Tuning a nanobody against an EexN family lipoprotein

The target is an EexN family lipoprotein from Flavobacteriales, possibly just one domain of it.

Target sequence: MKFKLFSIFALAIFATSSCSDPDAWDDEKKQVLIDKCDTEIYDCDCYVKTTVEAFPKAQDYNKTLENESANADAVEAYYQKLDGCMTE

Starting nanobody sequence: QVQLVESGGGLVQAGGSLRLSCVVSGSISKYKIMGWYRQAPGKQRELVAAITSLGATRYVDSVKGRFTISKDNAKKTVYLQMNSLKPEDTADYFCNLANMRDFNETVWGQGTQVTVSS

Predicted structure:
């Protein structure tokens, strides 16, 4: 008789953290950022993390960057943070 | 629309210097990254150096300490200063503009040839 006891509590914790906002960054939206990133210039994991932190909702990322002149301070701050993701 | 014209290539002896220029015409507002790439015969095109609109730079290891990328925003011009040139730097050099939000959206120049003789 083979008995393996695995902790189910860690899995349940991850399951309860699922997104409740359809505009939140999901894996598909994050993959789009990765596909648009140049690995010769950036650490693309840093690029994605920086983007999600700067724009907690994916809709805000698109709205802000589609009108950079109206959002100049936010856009410049974001680009300054992205410069920190350039590879050496 | 947006056009890139490279100049400053030529024949130079090893140890010499060249300065490449890339003049940009047209609307560049969405292109926040400017770069130089090179392609030697029989090889893939490779990054040489990049500069962001805010002035951050990236160099490949083989050119660090020898090449310097810079820009003049008023002239809409990107430069590559190449010092201590080696025969292995022989290549076609291309200017590039990239959209920081989508690197699939790029503009290329036609290139300028650099030949380094030993």
């Amino acid at each position: 008789m083979k008995f393996k006891l695995f902790s189910i509590f860690a899995l349940a914790i991850f399951a309860t953290s699922s997104c409740s906002d359809p505009d939140a960054w999901d894996d598909e939206k994050k993959q789009v950022l990765i596909d648009k990133c140049d690995t010769e210039i950036y650490d693309c994991d840093c690029y994605v993390k920086t983007t999600v932190e700067a724009f907690p909702k994916a809709q805000d990322y698109n709205k802000t960057l589609e009108n950079e002149s109206a959002n100049a301070d936010a856009v410049e701050a974001y680009y300054q943070k992205l410069d920190g993701c350039m590879t050496e | 629309q947006v056009q890139l014209v490279e100049s400053g290539g030529g024949l130079v002896q090893a140890g010499g210097s060249l300065r490449l220029s890339c003049v940009v015409s047209g609307s560049i507002s969405k292109y926040k990254i400017m770069g130089w790439y090179r392609q030697a015969p029989g090889k893939q095109r490779e990054l040489v150096a990049a500069i962001t609109s805010l002035g951050a730079t990236r160099y490949v290891d083989s050119v660090k300490g020898r090449f310097t990328i810079s820009k003049d925003n008023a002239k809409k011009t990107v430069y590559l200063q190449m010092n201590s040139l080696k025969p292995e730097d022989t290549a076609d050099y291309f200017c590039n503009l990239a959209n920081m939000r989508d690197f699939n959206e790029t503009v290329w120049g036609q290139g300028t040839q650099v030949t380094v003789s030993s």

The site is largely helical and mixes acidic residues, such as the target's E68, E76 and D83, with greasier ones such as Y79 and L82. Its loops contribute E40, I41, Y42, M86 and T87. Numbering runs sequentially along each chain, with no antibody scheme. Every structure here is modeled, and every verdict on binding is a prediction from those models, not a measurement. Each mutant is built on the running best, initially the starting nanobody.

1. The mutant carrying A56V, in CDR2, is predicted to bind far more weakly than the running best. Alanine rests against the target's D83, and valine keeps that contact while also reaching M86. The extra contact doesn't explain the loss, though a branched side chain may be too bulky this close to the target.

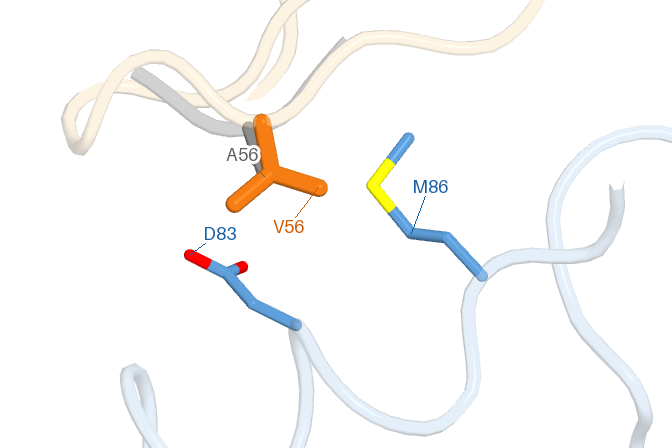
A56V beside the target's D83 and M86, with the old side chain in gray, the new one in orange and target residues in blue. Throughout, dashed lines are the polar contacts of just the one model drawn; the discussion ignores those that don't recur across predictions.

2. Predicted affinity after I33V, in CDR1, stands above that of the running best. Isoleucine packs against the target's Y42, whereas valine only grazes I41 and Y42, and the binder's F103 loses its contact with I41. Less contact is no obvious route to a gain, but the shorter side chain may ease crowding. I33V is carried forward.

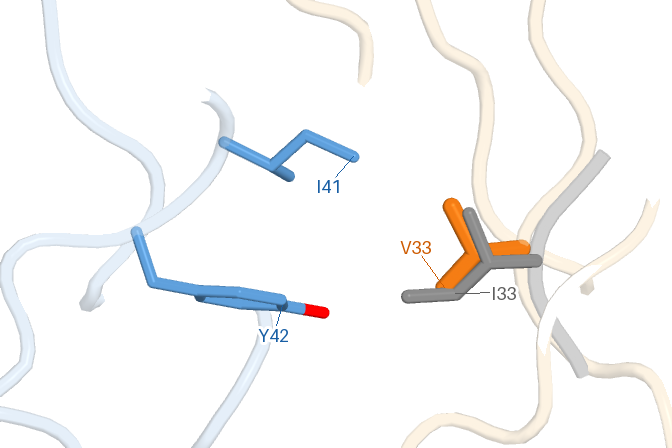
I33V with the target's I41 and Y42.

3. Next is R101Y in CDR3, which greatly diminishes predicted binding. Arginine lies against the target's L65. Tyrosine packs on Y61, N62, L65 and E66 and hydrogen bonds to N62 and E66, which looks richer on paper. My guess is that a flexible, positive side chain suits this acidic neighborhood better than a rigid, neutral ring.

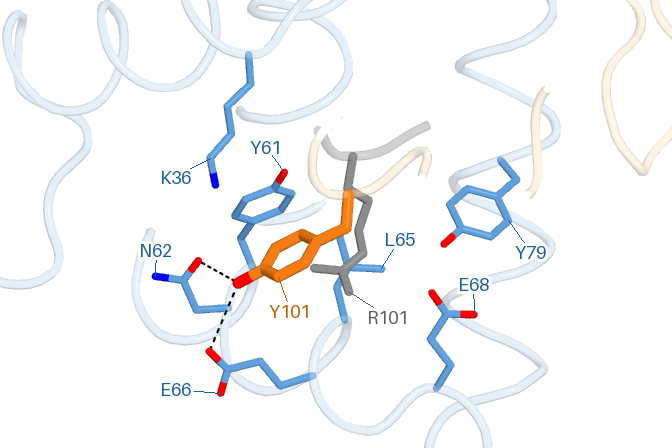
R101Y among target residues including Y61, N62, L65 and E66.

4. With T52P in CDR2, the binder is expected to underperform the running best by a wide margin. Threonine hydrogen bonds to the target's D83 and packs against D83 and M86. The proline mutant yields no reliable pose, so its contacts can't be read. Proline has no hydroxyl to offer D83 and may also distort the loop.

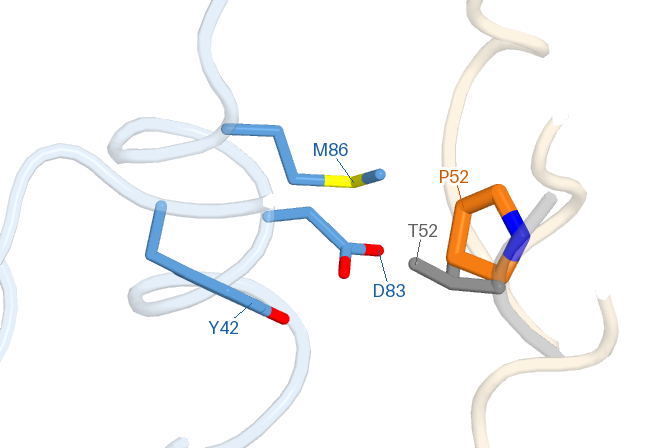
T52P with the target's Y42, D83 and M86.

5. Computed affinity after R58Y, also in CDR2, falls below that of the running best. Arginine hydrogen bonds to the backbone of the target's E40 and to T87, which it also leans on. Tyrosine merely packs on E40, while contact with the target's I41 passes from the binder's A50 to L47. The lost hydrogen bonds are the likely cost.

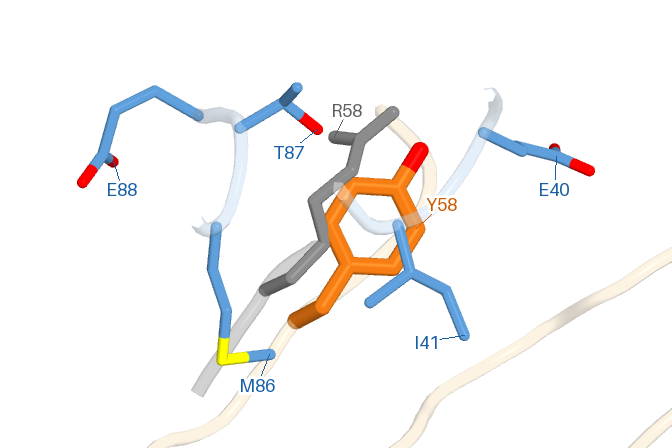
R58Y near the target's E40, I41 and T87.

6. Here L54R in CDR2 comes with F103Y in CDR3, and predicted binding is sharply reduced. Leucine packs on the target's E76, Y79 and Q80; arginine keeps Y79 and Q80 and forms salt bridges with E76 and D83. Phenylalanine pairs backbone to backbone with the target's K36 and packs on K36, C37, D38 and Y42, but tyrosine holds no stable contact. That loss looks suspicious, although neither change is tested alone.

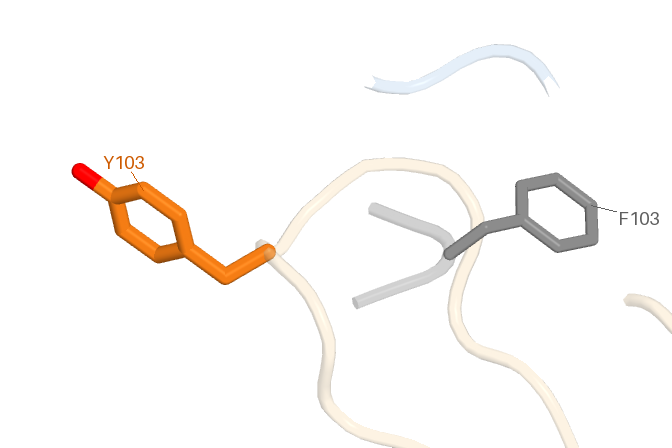
F103Y, with the old binder laid onto the new pose and no target residue close enough to draw.

7. The mutant combining R58Y and F103L falls far short of the running best in predicted binding. Before the changes, R58 hydrogen bonds to the target's E40 and T87, and F103 sits along K36 to D38 and Y42. Afterward, the model finds no dependable pose. R58Y is already unfavorable alone, and this pair can't tell us what F103L does by itself.

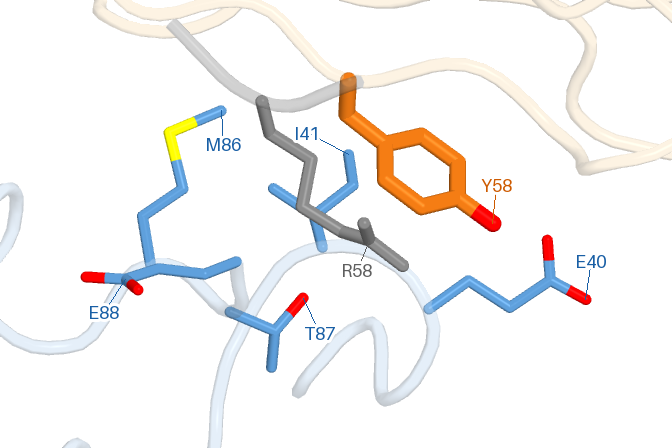
R58Y from the double mutant, near the target's E40, I41 and T87.

8. Modeled affinity after R101K is about level with that of the running best. Lysine keeps arginine's packing on the target's L65, and adds a hydrogen bond to that residue's backbone and a salt bridge with E68. The framework residue L47 also gains a backbone hydrogen bond to the target's E40. The tie fits the idea that a flexible positive side chain is what matters here. Arginine stays.

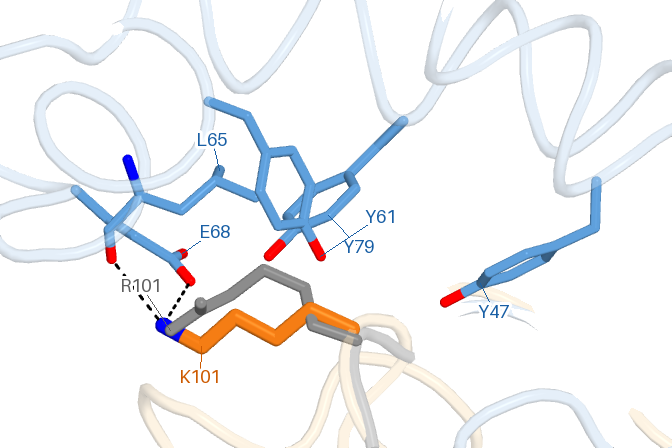
R101K with target residues including L65 and E68.

9. Now L54K and Y59F, both in CDR2, go in together, and predicted binding is diminished. Lysine turns leucine's packing on the target's E76 into a salt bridge and still touches Y79 and Q80. Tyrosine 59 only brushes the target's E88, and phenylalanine makes no lasting contact. The blame can't be divided, but once again a salt bridge from position 54 comes without an overall gain.

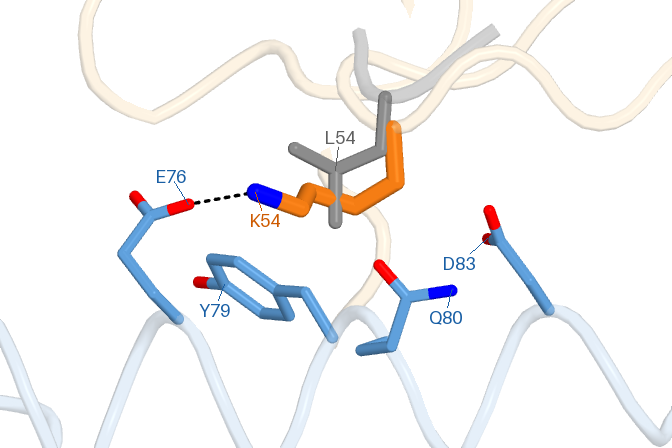
L54K with the target's E76, Y79, Q80 and D83.

10. Carrying T52D, the binder is predicted to do far worse than the running best. Threonine's hydrogen bond to the target's D83 and its packing on M86 give way to a model with no trustworthy pose. Aspartate would put a negative charge beside D83, so repulsion is a plausible cause.

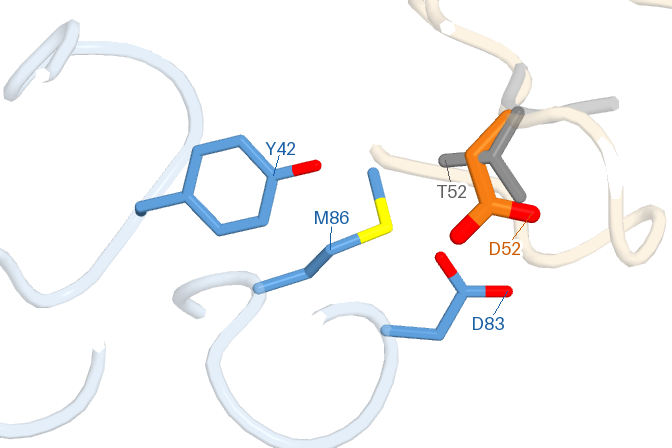
T52D laid onto the earlier design's pose, near the target's Y42, D83 and M86.

11. Predicted affinity after T52S stands below that of the running best. Serine preserves the hydrogen bond to the target's D83 but loses the packing on D83 and M86. New contacts from the binder's M100 to Y42 and F103 to I41 don't make up for it. Given the milder loss than with proline or aspartate, threonine's hydroxyl and methyl both seem to contribute.

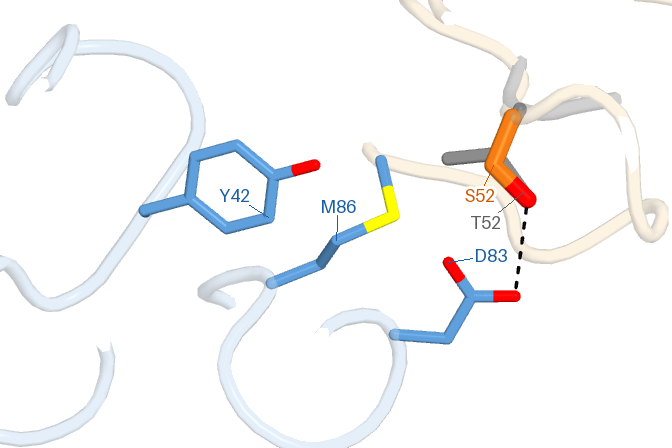
T52S with the target's Y42, D83 and M86.

12. The next change is K32T in CDR1, which leaves predicted binding essentially unaffected. Threonine packs on the target's Y79 just as lysine does, while the binder's R101 gains a hydrogen bond to Y79 and F103 regains I41. The positive charge at position 32 appears dispensable, but the running best stays as it is.

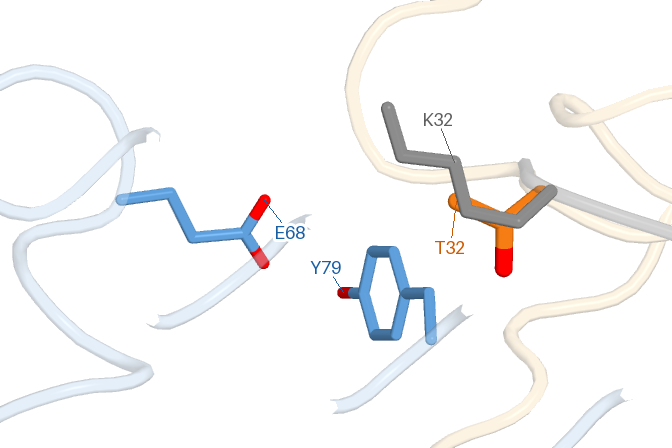
K32T with the target's E68 and Y79.

13. The mutant with K32Y in CDR1 and T106Q in CDR3 outperforms the running best in predicted binding. Tyrosine gives up lysine's contact with the target's Y79, and position 106 has no steady hold on the target before or after. Instead, the neighboring binder residue Y31 settles onto E68, V75 and E76. Meanwhile the binder's A50 leaves I41, and M100 loses its packing on L82 and its backbone hydrogen bond to Y47. The benefit may come indirectly through CDR1 rearranging, though neither change can be credited alone. Both are kept.

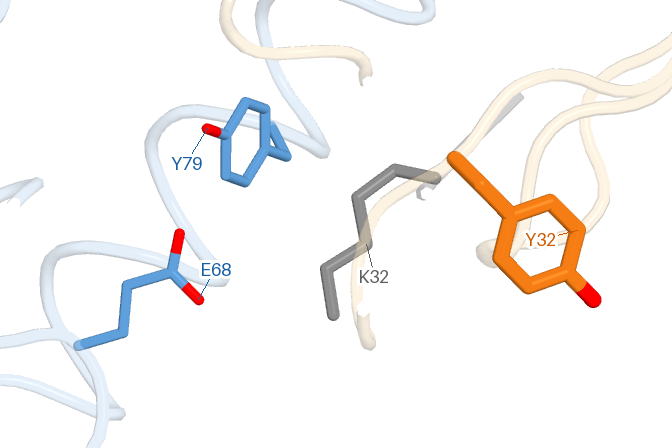
K32Y with the target's E68 and Y79.

14. Computed affinity after M100A, in CDR3, rises above that of the running best. Alanine keeps methionine's contact with the target's Y79 and adds a backbone hydrogen bond to Y42. Next door, the binder's R101 gives up a hydrogen bond to N62, but now packs on and hydrogen bonds to Y61 and bonds through its backbone to Y47. Removing bulk probably lets the loop seat more closely. M100A is carried forward.

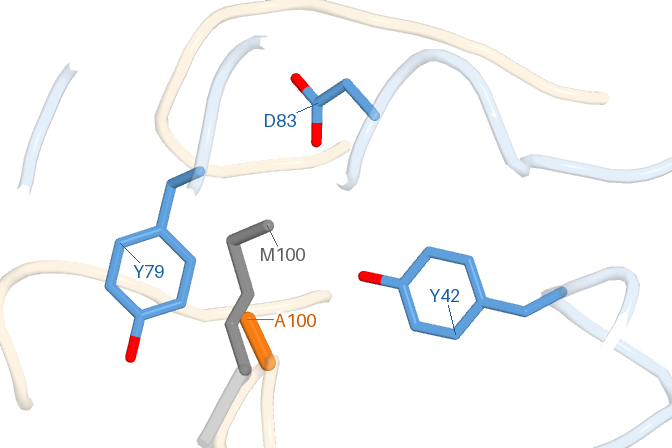
M100A with the target's Y42, Y79 and D83.

15. Here the change is R58T, and predicted binding drops steeply. Arginine hydrogen bonds to the target's E40 and T87 and packs on I41 and T87, while threonine makes no consistent contact. The pose shifts, and the binder also loses the links from A100 to Y42 and from R101 to Y61. Together with R58Y, this suggests that arginine's reach and hydrogen bond donors anchor the binder.

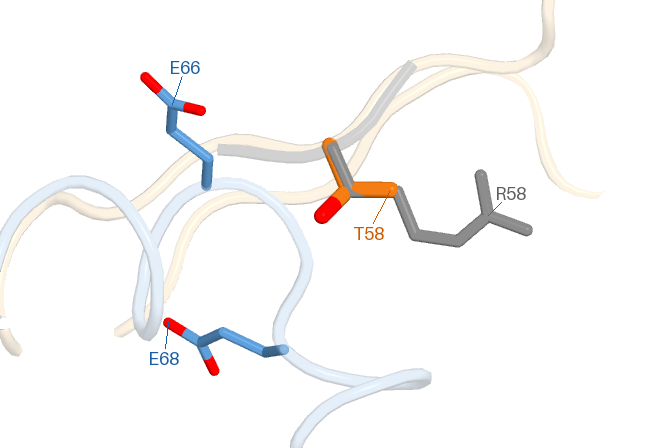
R58T, with the old binder laid onto the new pose and the target's E66 and E68 drawn.

16. With Y31F in CDR1, the binder roughly matches the running best in predicted binding. Both rings pack on the target's E68, V75, E76 and Y79, although the binder's R101 stops packing on Y61. The ring seems to do the work, with little help from the hydroxyl. Tyrosine stays.

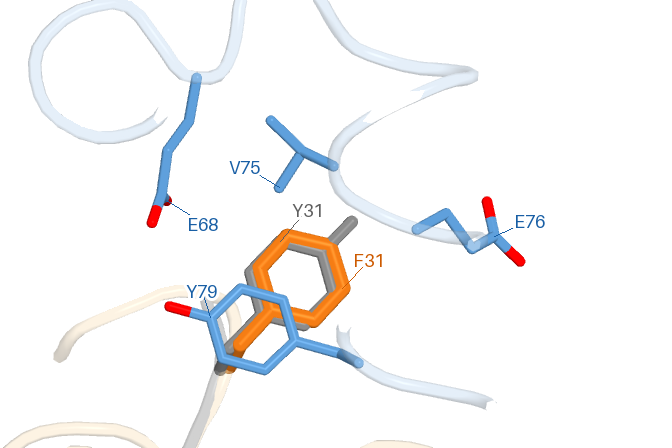
Y31F with the target's E68, V75, E76 and Y79.

17. Predicted affinity after F103L stands about level with that of the running best. Leucine keeps the backbone pairing with the target's K36 and the packing on D38 and Y42, trading I41 for C37. The binder's A100 loses its bond to Y42, and R101 loses Y61, at no clear cost. An aromatic ring therefore looks optional in this background, unlike what mutant 7 might suggest, but the change isn't kept.

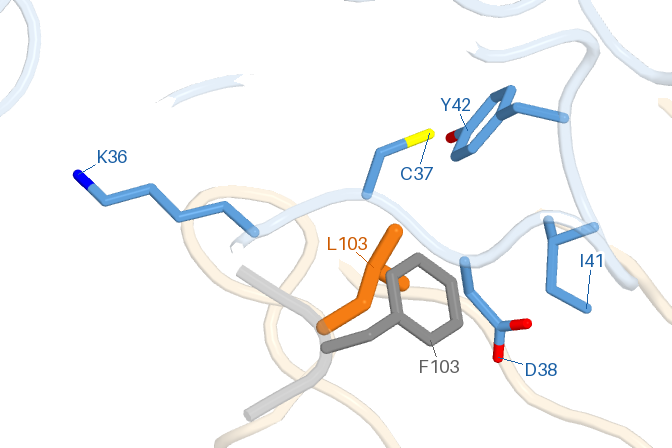
F103L with the target's K36, C37, D38, I41 and Y42.

The overall best is mutant 14, which carries K32Y, I33V, M100A and T106Q. It is predicted to bind far better than the starting nanobody, with a confidently modeled interface.

Final sequence: QVQLVESGGGLVQAGGSLRLSCVVSGSISKYYVMGWYRQAPGKQRELVAAITSLGATRYVDSVKGRFTISKDNAKKTVYLQMNSLKPEDTADYFCNLANARDFNEQVWGQGTQVTVSS

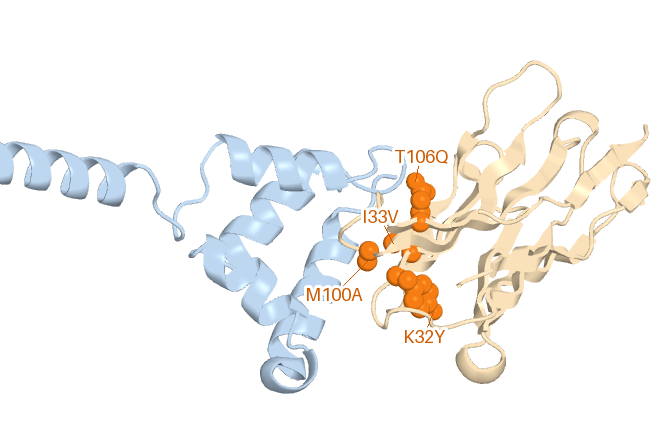
The final complex, with the target in pale blue, the binder in pale orange and side chains that differ from the start as orange spheres.

So what does this target want? In CDR2, the predictions favor threonine at 52, hydrogen bonding to the target's D83 and packing on M86, and arginine at 58, holding E40 and T87. Position 56 does better small. Leucine at 54, against the target's Y79 and Q80, is the safer choice, though its charged replacements appear only in double mutants.

In CDR1, the models favor an aromatic ring at 31 over the target's V75 and Y79, and valine over isoleucine at 33. K32Y and T106Q are supported only as a pair. In CDR3, they favor a small residue at 100, arginine or lysine at 101 near the target's L65, and phenylalanine or leucine at 103 against Y42, with its backbone paired to K36.

The predictions argue against proline, aspartate or serine at 52, extra bulk at 56, tyrosine or threonine at 58, and tyrosine at 101. Don't count on added contacts or salt bridges alone, since the clearest single-change gains in predicted binding come from making side chains smaller.